Designing a nanobody against Aquifex aeolicus aq_1978

A tyrosine on a strand, with loops rich in charged residues nearby, marks the nanobody's site on aq_1978, an uncharacterized protein from Aquifex aeolicus. Every structure and binding effect described here is a computational prediction, not a measurement.

Target sequence: MILFSPKEIKDIEELVKEREGSVEEIEVIKLNETPNISQFLVFIKTSEVPHYHAEHDLTFTVLKGKGELYLEGEKKKLKEGDWAFIPKGAVHFYRNTSELSVLLAIFSPSYDGKDSVRVEL

Starting nanobody: QWQLVESGGGLVQAGGSLRLSCTASGFTVSDYNMGWYRQTAGNEREWVAFISIYGYTSYADSVKGRFTISRDNAKNTVYLQMNSLKPEDTAVYYCATARYPGGRIEYYWGQGTPVTVSS

Computed backbone of the complex, before any changes:
């Protein structure tokens, strides 16, 4: 699996192999960014806390592993090739149910990490 | 010039009911996640209830089954229906929302409406 862009090609499978052994709970690697969009690899051994993004839409797909997505009070099991759309304001969290989940996460506009709002459930 | 105004608080006997209202101006309540909080003297504010812009609701364990949050978009108002009230529910109740102006999360609060539950 490759990520092709104007100035580089990234081998995503190699990047995953290099990083998967050092993940403690959750690790995030930025792949690309413009003002309009940002792309990340998200490595999850454990679980996110419930939250929403105040000003960013999120799409993610499962590249490796499996887990459960809690989204607006509903739970769905997700596996490799599945993806989710989590528009701004939607309460969600992902729980890994395998050895490791690796997600491709795409935010619009570009995600700065500053608008994640924790919620209690 | 966002404003949140709570109303409907008062004195009520244990086992009674109240409905709190939170009317917004300067923004549309259906565009923002909304919450109810409460505070007793000398303590931090405690989360009570939450409603998302998509209709998902959640509640603190202490109020589950007794309190209901709802929204009336035509009146630009969020409600907290409080049933089976207990003396422990005595507090000042606030509605709130989160905003993201200029790259920071900022919480907007109303002035609060006091609720006293007598035994």
């Amino acid at each position: 699996m490759i990520l092709f862009s104007p100035k580089e090609i990234k081998d995503i499978e190699e990047l995953v192999k290099e990083r998967e052994g050092s993940v403690e709970e959750i690790e995030v690697i930025k792949l690309n960014e413009t003002p309009n969009i940002s792309q990340f690899l998200v490595f999850i051994k454990t679980s996110e806390v419930p939250h929403y993004h105040a000003e960013h839409d999120l799409t993610f797909t499962v590249l490796k592993g499996k887990g459960e997505l809690y989204l607006e009070g509903e739970k769905k099991k997700l596996k490799e090739g599945d993806w989710a759309f989590i528009p701004k304001g939607a309460v969600h969290f992902y729980r890994n149910t395998s050895e490791l989940s690796v997600l491709l996460a795409i935010f619009s506009p570009s995600y700065d990490g500053k608008d994640s709002v924790r919620v209690e459930l | 010039q966002w404003q949140l105004v709570e109303s409907g608080g008062g004195l009520v006997q244990a086992g009674g009911s109240l409905r709190l209202s939170c009317t917004a101006s300067g923004f549309t309540v259906s565009d923002y996640n909304m919450g109810w909080y409460r505070q007793t003297a000398g303590n931090e504010r405690e989360w009570v209830a939450f409603i998302s812009i998509y209709g998902y609701t959640s509640y603190a364990d202490s109020v589950k089954g007794r309190f209901t949050i709802s929204r009336d978009n035509a009146k630009n108002t969020v409600y907290l229906q409080m049933n089976s009230l207990k003396p422990e529910d005595t507090a000042v109740y606030y509605c709130a929302t989160a905003r993201y102006p200029g790259g920071r999360i900022e919480y907007y609060w109303g002035q609060g409406t006091p609720v006293t539950v007598s035994s």

Residues are numbered sequentially along each chain, not by an antibody scheme. That tyrosine, target Tyr52, initially meets binder Asn33 in CDR1 and Phe50 in CDR2. CDR2 also covers the target loops around Glu72 and Gly89, CDR3 lies near target Asp115, and framework Trp47 rests on target Glu120. Each design alters the incumbent, meaning the best design so far.

Problem 1. Binder Tyr56 in CDR2 lies against target Glu72, Gly73, Val91 and Leu121. How does Y56F fare?

Solution. It comes out ahead in the prediction and becomes the incumbent. Phe56 keeps those contacts and adds target Tyr70. This partly nonpolar patch may suit a ring with no hydroxyl to desolvate.

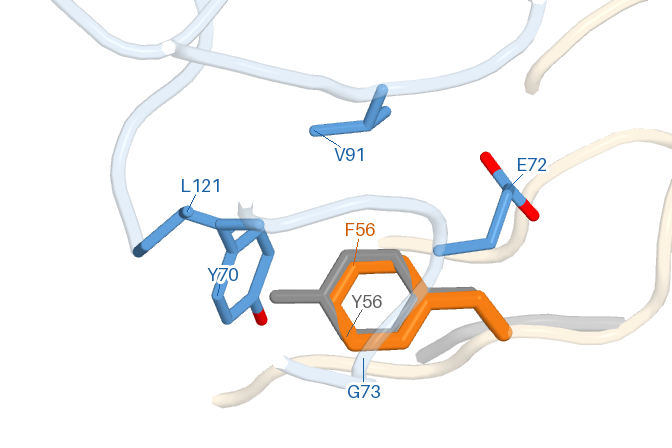
Y56F, with the old side chain gray, the new one orange, and target Tyr70, Glu72, Gly73, Val91 and Leu121 blue. These views use one predicted model apiece and draw its polar contacts as dashes; the text goes by what most predictions agree on, which may be fewer bonds.

Problem 2. Binder Ser58 in CDR2 grazes target Glu120 and Leu121. What does S58A do?

Solution. The prediction puts it behind, so serine stays. Ala58 brushes only Leu121, although binder Ile105 gains contact with target Lys114 and Ser116. The serine hydroxyl may be useful near Glu120.

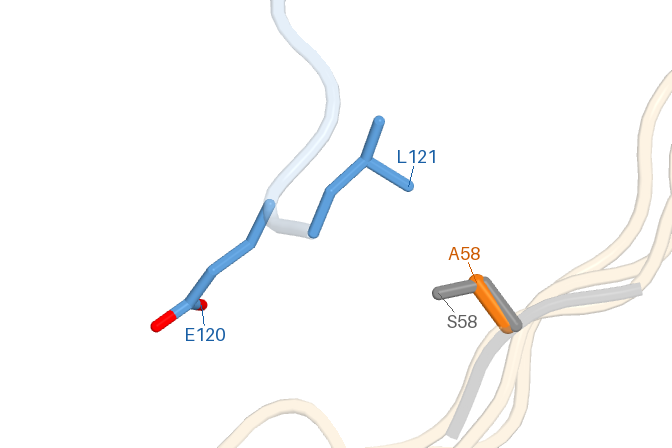
S58A beside target Glu120 and Leu121.

Problem 3. Binder Ser52 in CDR2 hydrogen-bonds to target Glu72. What follows from S52H?

Solution. This design falls far behind in the prediction and is dropped. It cannot be placed reliably on the target, so its contacts are uncertain. Histidine is plausibly too bulky for the space where serine makes its bond.

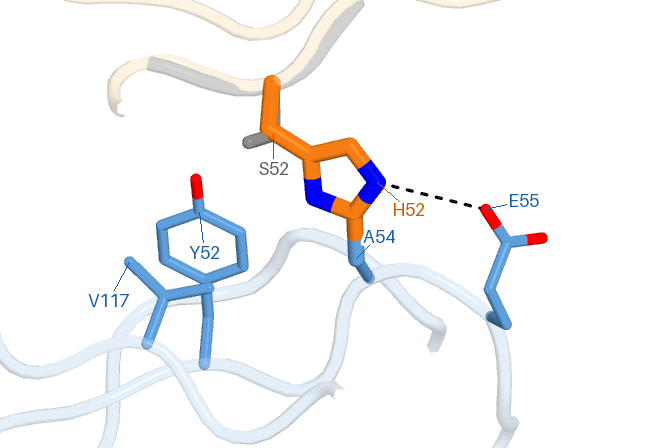
S52H, with the old binder laid onto the new pose, and target Tyr52, Ala54, Glu55 and Val117.

Problem 4. Binder Ile105 in CDR3 rests on target Asp115 and Val117. How does I105K compare?

Solution. It comes out behind in the prediction, and isoleucine remains. Lys105 only skims Val117. Binder Tyr100 gains target Ala54 but loses Lys114 and its bond to Asp112, while binder Ser58 engages target Glu120 and Leu121. Lysine apparently sacrifices nonpolar packing without finding a salt bridge.

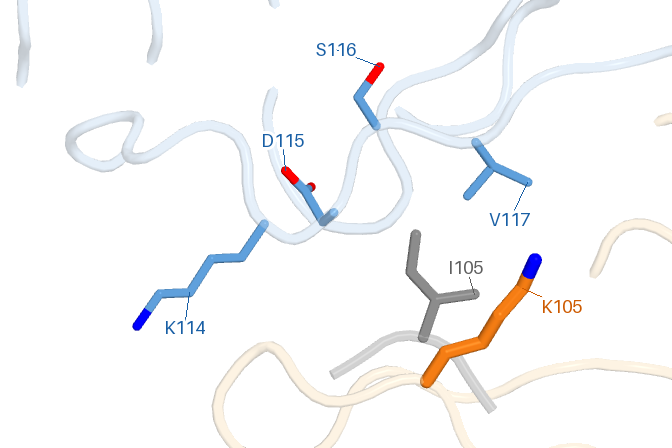
I105K near target Lys114, Asp115, Ser116 and Val117.

Problem 5. Binder Arg99 in CDR3 has no lasting contact with the target. Does R99L matter?

Solution. The design edges slightly ahead in the prediction and is carried forward. Leu99 has no steady target contact either, but binder Asn33 now packs against target Gly89, and binder Ser58 hydrogen-bonds to the backbone of target Glu120. Any benefit is probably indirect.

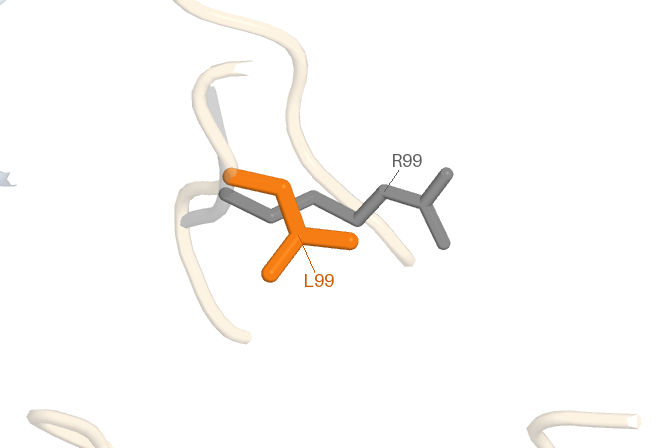
R99L, with no target residue close enough to draw.

Problem 6. Binder Ser58 now bonds to the backbone of target Glu120. What does S58A do in this setting?

Solution. It lands behind in the prediction and is set aside. Ala58 only grazes target Leu121, and binder Asn33 stops packing against target Gly89. Losing the hydroxyl's bond is a likely cost.

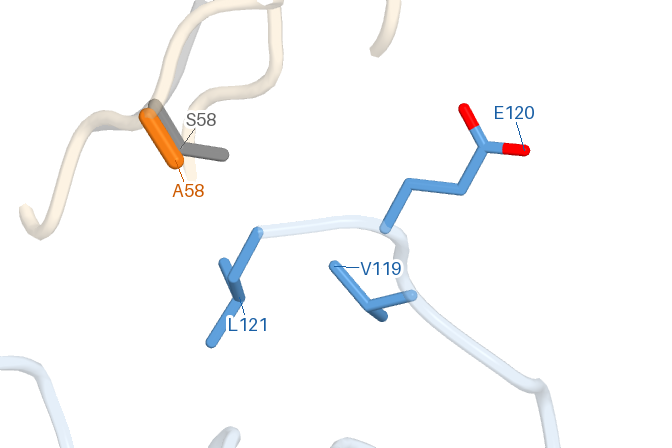
S58A beside target Val119, Glu120 and Leu121.

Problem 7. Binder Tyr100 in CDR3 contacts target Glu55, Lys114 and Asp115 and hydrogen-bonds to Asp112. How does Y100D fare?

Solution. The incumbent stays ahead in the prediction. Asp100 still touches Glu55 and Asp115 but loses Lys114 and the Asp112 bond. Its negative charge sits close to Asp115, so repulsion probably compounds the loss of the ring.

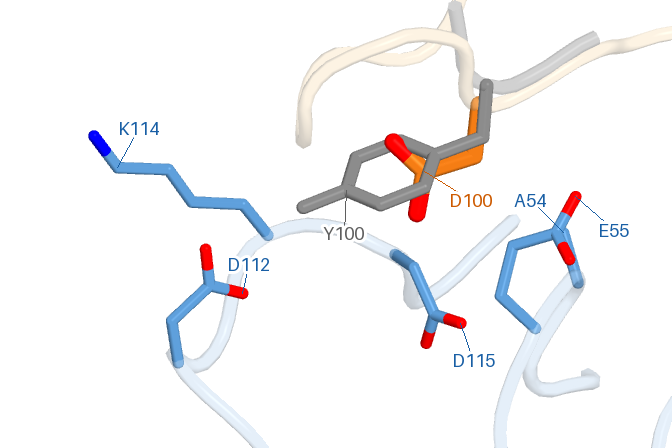
Y100D among target Ala54, Glu55, Asp112, Lys114 and Asp115.

Problem 8. Binder Phe56 currently touches target Glu72, Gly73, Val91 and Leu121. What happens with the reversal F56Y?

Solution. Tyrosine comes out behind in the prediction and is not kept. It touches the same residues, but binder Asn33 loses its packing against target Gly89, and binder Ser58 its bond to target Glu120. The hydroxyl seems to gain nothing here.

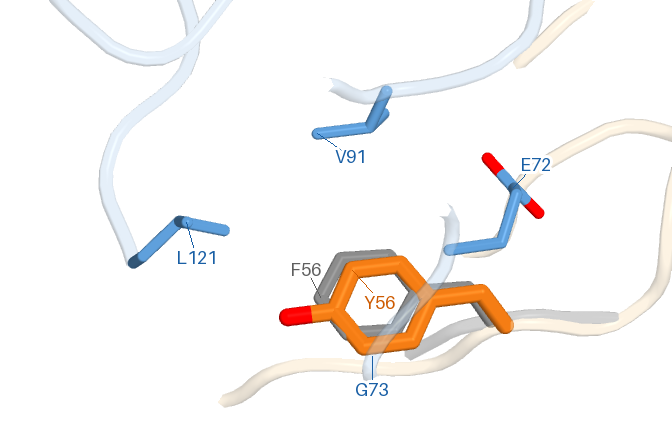
F56Y against target Glu72, Gly73, Val91 and Leu121.

Problem 9. Binder Ile105 still meets target Asp115 and Val117. What does I105Y bring?

Solution. The design finishes behind in the prediction and is discarded. Tyr105 contacts target Ser116 and Val117 and forms a backbone-to-backbone hydrogen bond with Lys114. Binder Trp47 and Tyr100 gain contacts, but binder Asn33, Phe50 and Phe56 lose packing against target Gly89, Tyr52 and Val91, respectively. The larger ring may shift the nanobody at the expense of that packing.

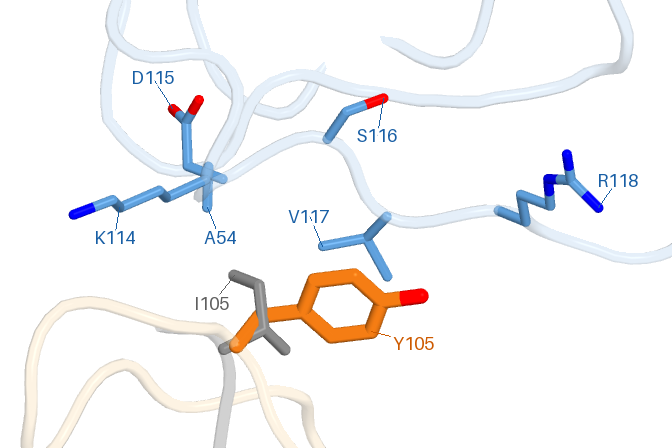
I105Y near target Lys114, Asp115, Ser116, Val117 and Arg118.

Problem 10. Binder Asn33 in CDR1 touches target Tyr52 and Gly89 and hydrogen-bonds to the latter's backbone. How does N33L compare?

Solution. The prediction places it behind, so asparagine stays. Leu33 retains only Tyr52. Binder Phe50 trades target Tyr52 for Leu121, binder Tyr54 loses target Gly89, and binder Ser58 loses its bond. Leucine is similar in size to asparagine, which points to the missing amide as the cause.

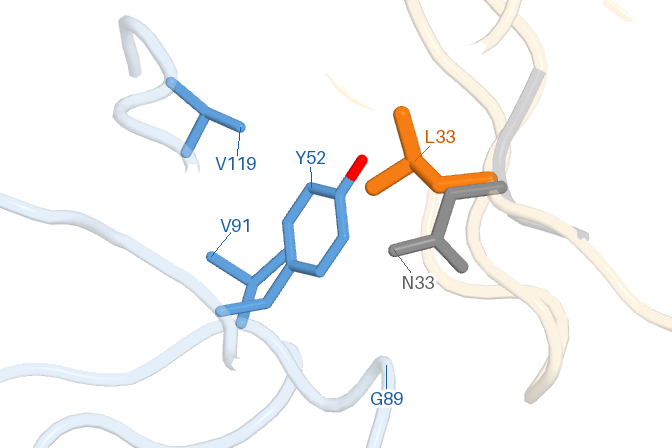
N33L with target Tyr52, Gly89, Val91 and Val119.

Problem 11. Binder Tyr54 in CDR2 spans target Glu72, Pro87, Gly89 and Ala90 and hydrogen-bonds to the Lys88 backbone. What is the effect of Y54R?

Solution. It comes out behind in the prediction, leaving the incumbent in place. Arg54 keeps only Pro87 and the Lys88 bond, and binder Asn33's packing against Gly89 and binder Ser58's bond also disappear. A flat ring probably covers this loop better than a flexible chain.

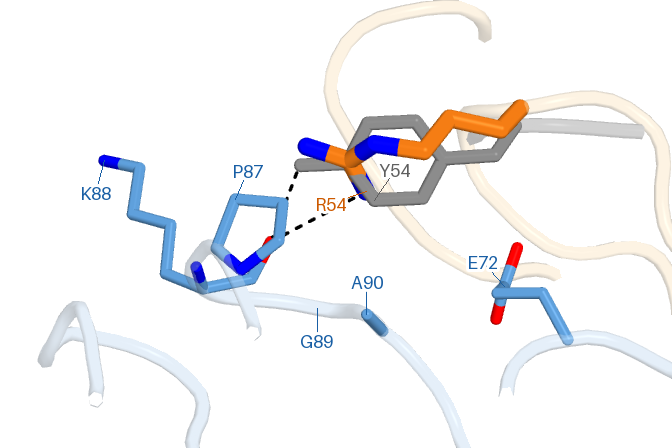
Y54R beside target Glu72, Pro87, Lys88, Gly89 and Ala90.

Problem 12. Binder Asn33 still contacts target Tyr52 and bonds to Gly89. Where does N33F land?

Solution. It ends up behind in the prediction and is dropped. Phe33 reaches target Tyr52, Val91 and Val119 but makes no Gly89 bond. Binder Phe50 loses Tyr52 and Val119, and binder Ser58 its bond, despite new contacts elsewhere with target Leu121 and Lys114. The added ring appears to compete with Phe50 for the same surface.

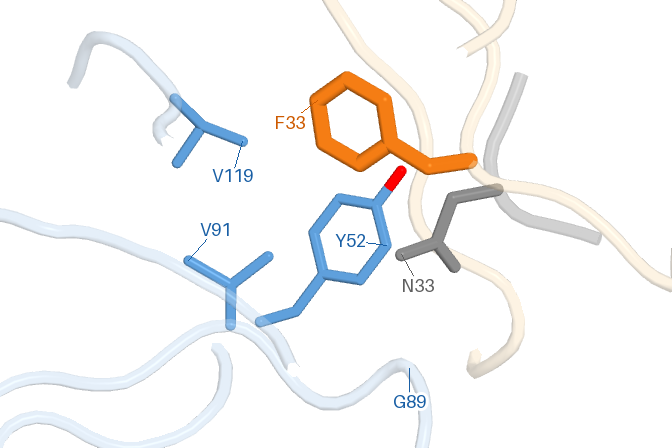
N33F with target Tyr52, Gly89, Val91 and Val119.

Problem 13. Binder Tyr32 in CDR1 makes no persistent target contact. What does Y32N do?

Solution. This design moves ahead in the prediction and becomes the incumbent. Asn32 likewise lacks a steady contact. Binder Trp47 gains target Leu121, while binder Asn33's packing against target Gly89 and binder Ser58's bond lapse. These contacts do not explain the gain.

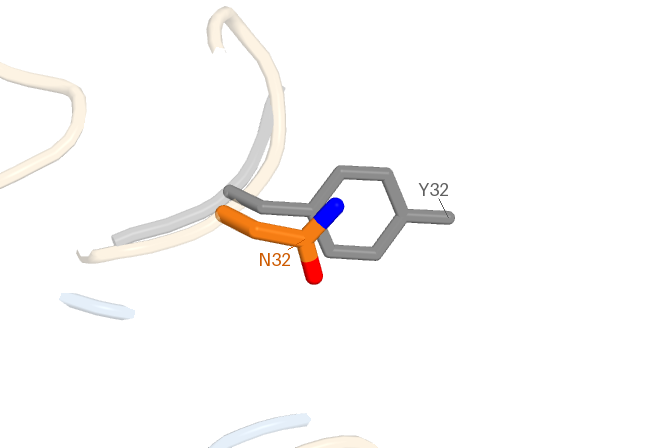
Y32N, with no target residue near enough to show.

Problem 14. With Asn32 in place, binder Phe56 still meets target Glu72, Gly73, Val91 and Leu121. How does F56Y fare now?

Solution. It falls behind in the prediction, so phenylalanine remains. The contacts are unchanged and offer no explanation, though a cost for partly burying the hydroxyl would fit every comparison at this position.

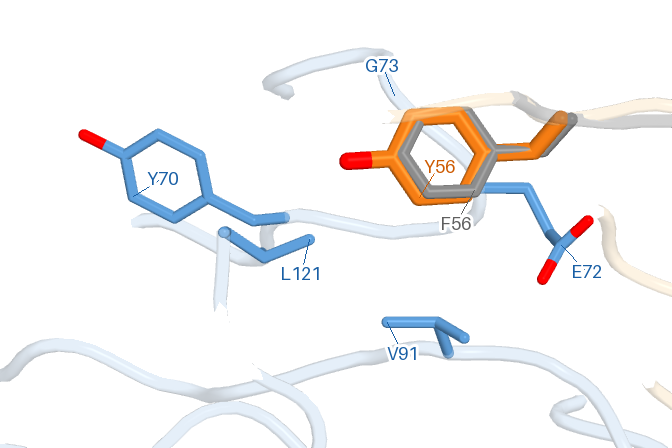
F56Y with target Tyr70, Glu72, Gly73, Val91 and Leu121.

Problem 15. Binder Asn33 rests against target Tyr52 and bonds to the Gly89 backbone. What comes of N33V?

Solution. Valine comes out behind in the prediction and is not adopted. It touches Tyr52 but cannot make the side-chain bond. Binder Phe50 swaps target Tyr52 for Leu121, which binder Trp47 loses. The amide probably helps hold its neighbours in register.

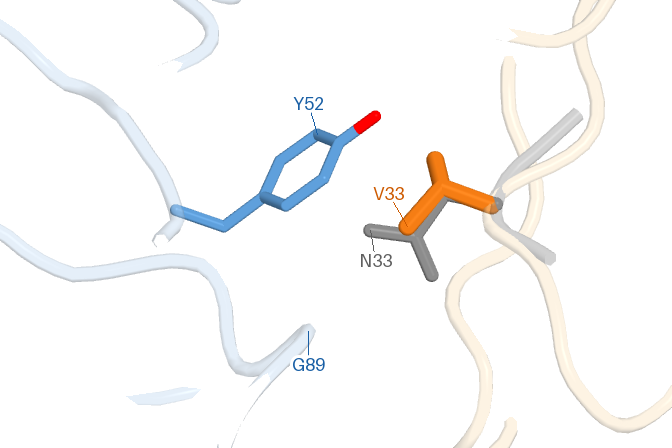
N33V beside target Tyr52 and Gly89.

The best design overall carries Y32N/Y56F/R99L. It comes out far ahead of the start in the prediction, and its interface is modelled with moderate confidence.

Final nanobody: QWQLVESGGGLVQAGGSLRLSCTASGFTVSDNNMGWYRQTAGNEREWVAFISIYGFTSYADSVKGRFTISRDNAKNTVYLQMNSLKPEDTAVYYCATALYPGGRIEYYWGQGTPVTVSS

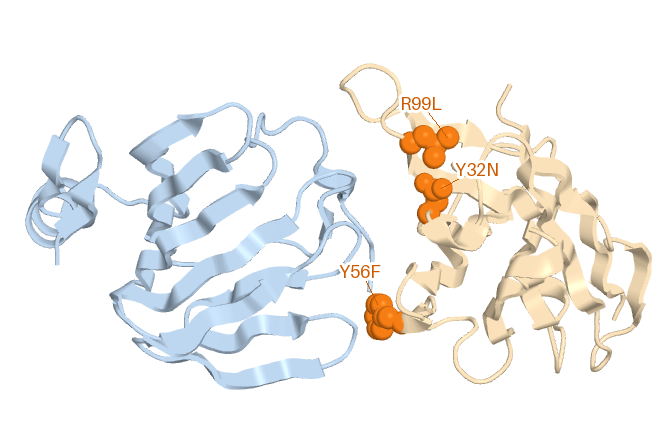
The final complex, with the target pale blue, the binder pale orange and the side chains of Y32N/Y56F/R99L as orange spheres.

Against this target, the predictions favor aromatic packing supported by compact hydrogen-bonding residues. In the binder, Phe50 covers target Tyr52, Val91 and Val119, Tyr54 covers the Pro87 to Ala90 loop, and Trp47 meets Glu120 and Leu121, although no substitution tests Phe50 or Trp47. Binder position 56 does better with phenylalanine than tyrosine. The favored polar residues are Asn33 for the backbone of target Gly89, Ser52 for target Glu72, and Ser58 near target Glu120, even though that last bond comes and goes. In CDR3, Tyr100 suits the acidic patch around target Asp112, and Ile105 suits target Val117. Binder Asn32 and, slightly, Leu99 help without steady contact.

The predictions disfavor histidine at binder position 52 most strongly. They also count against nonpolar replacements at 33, arginine at 54, alanine at 58, negative charge at 100, and lysine or tyrosine at 105. In these models, a larger side chain's new contacts do not make up for the existing packing it disturbs.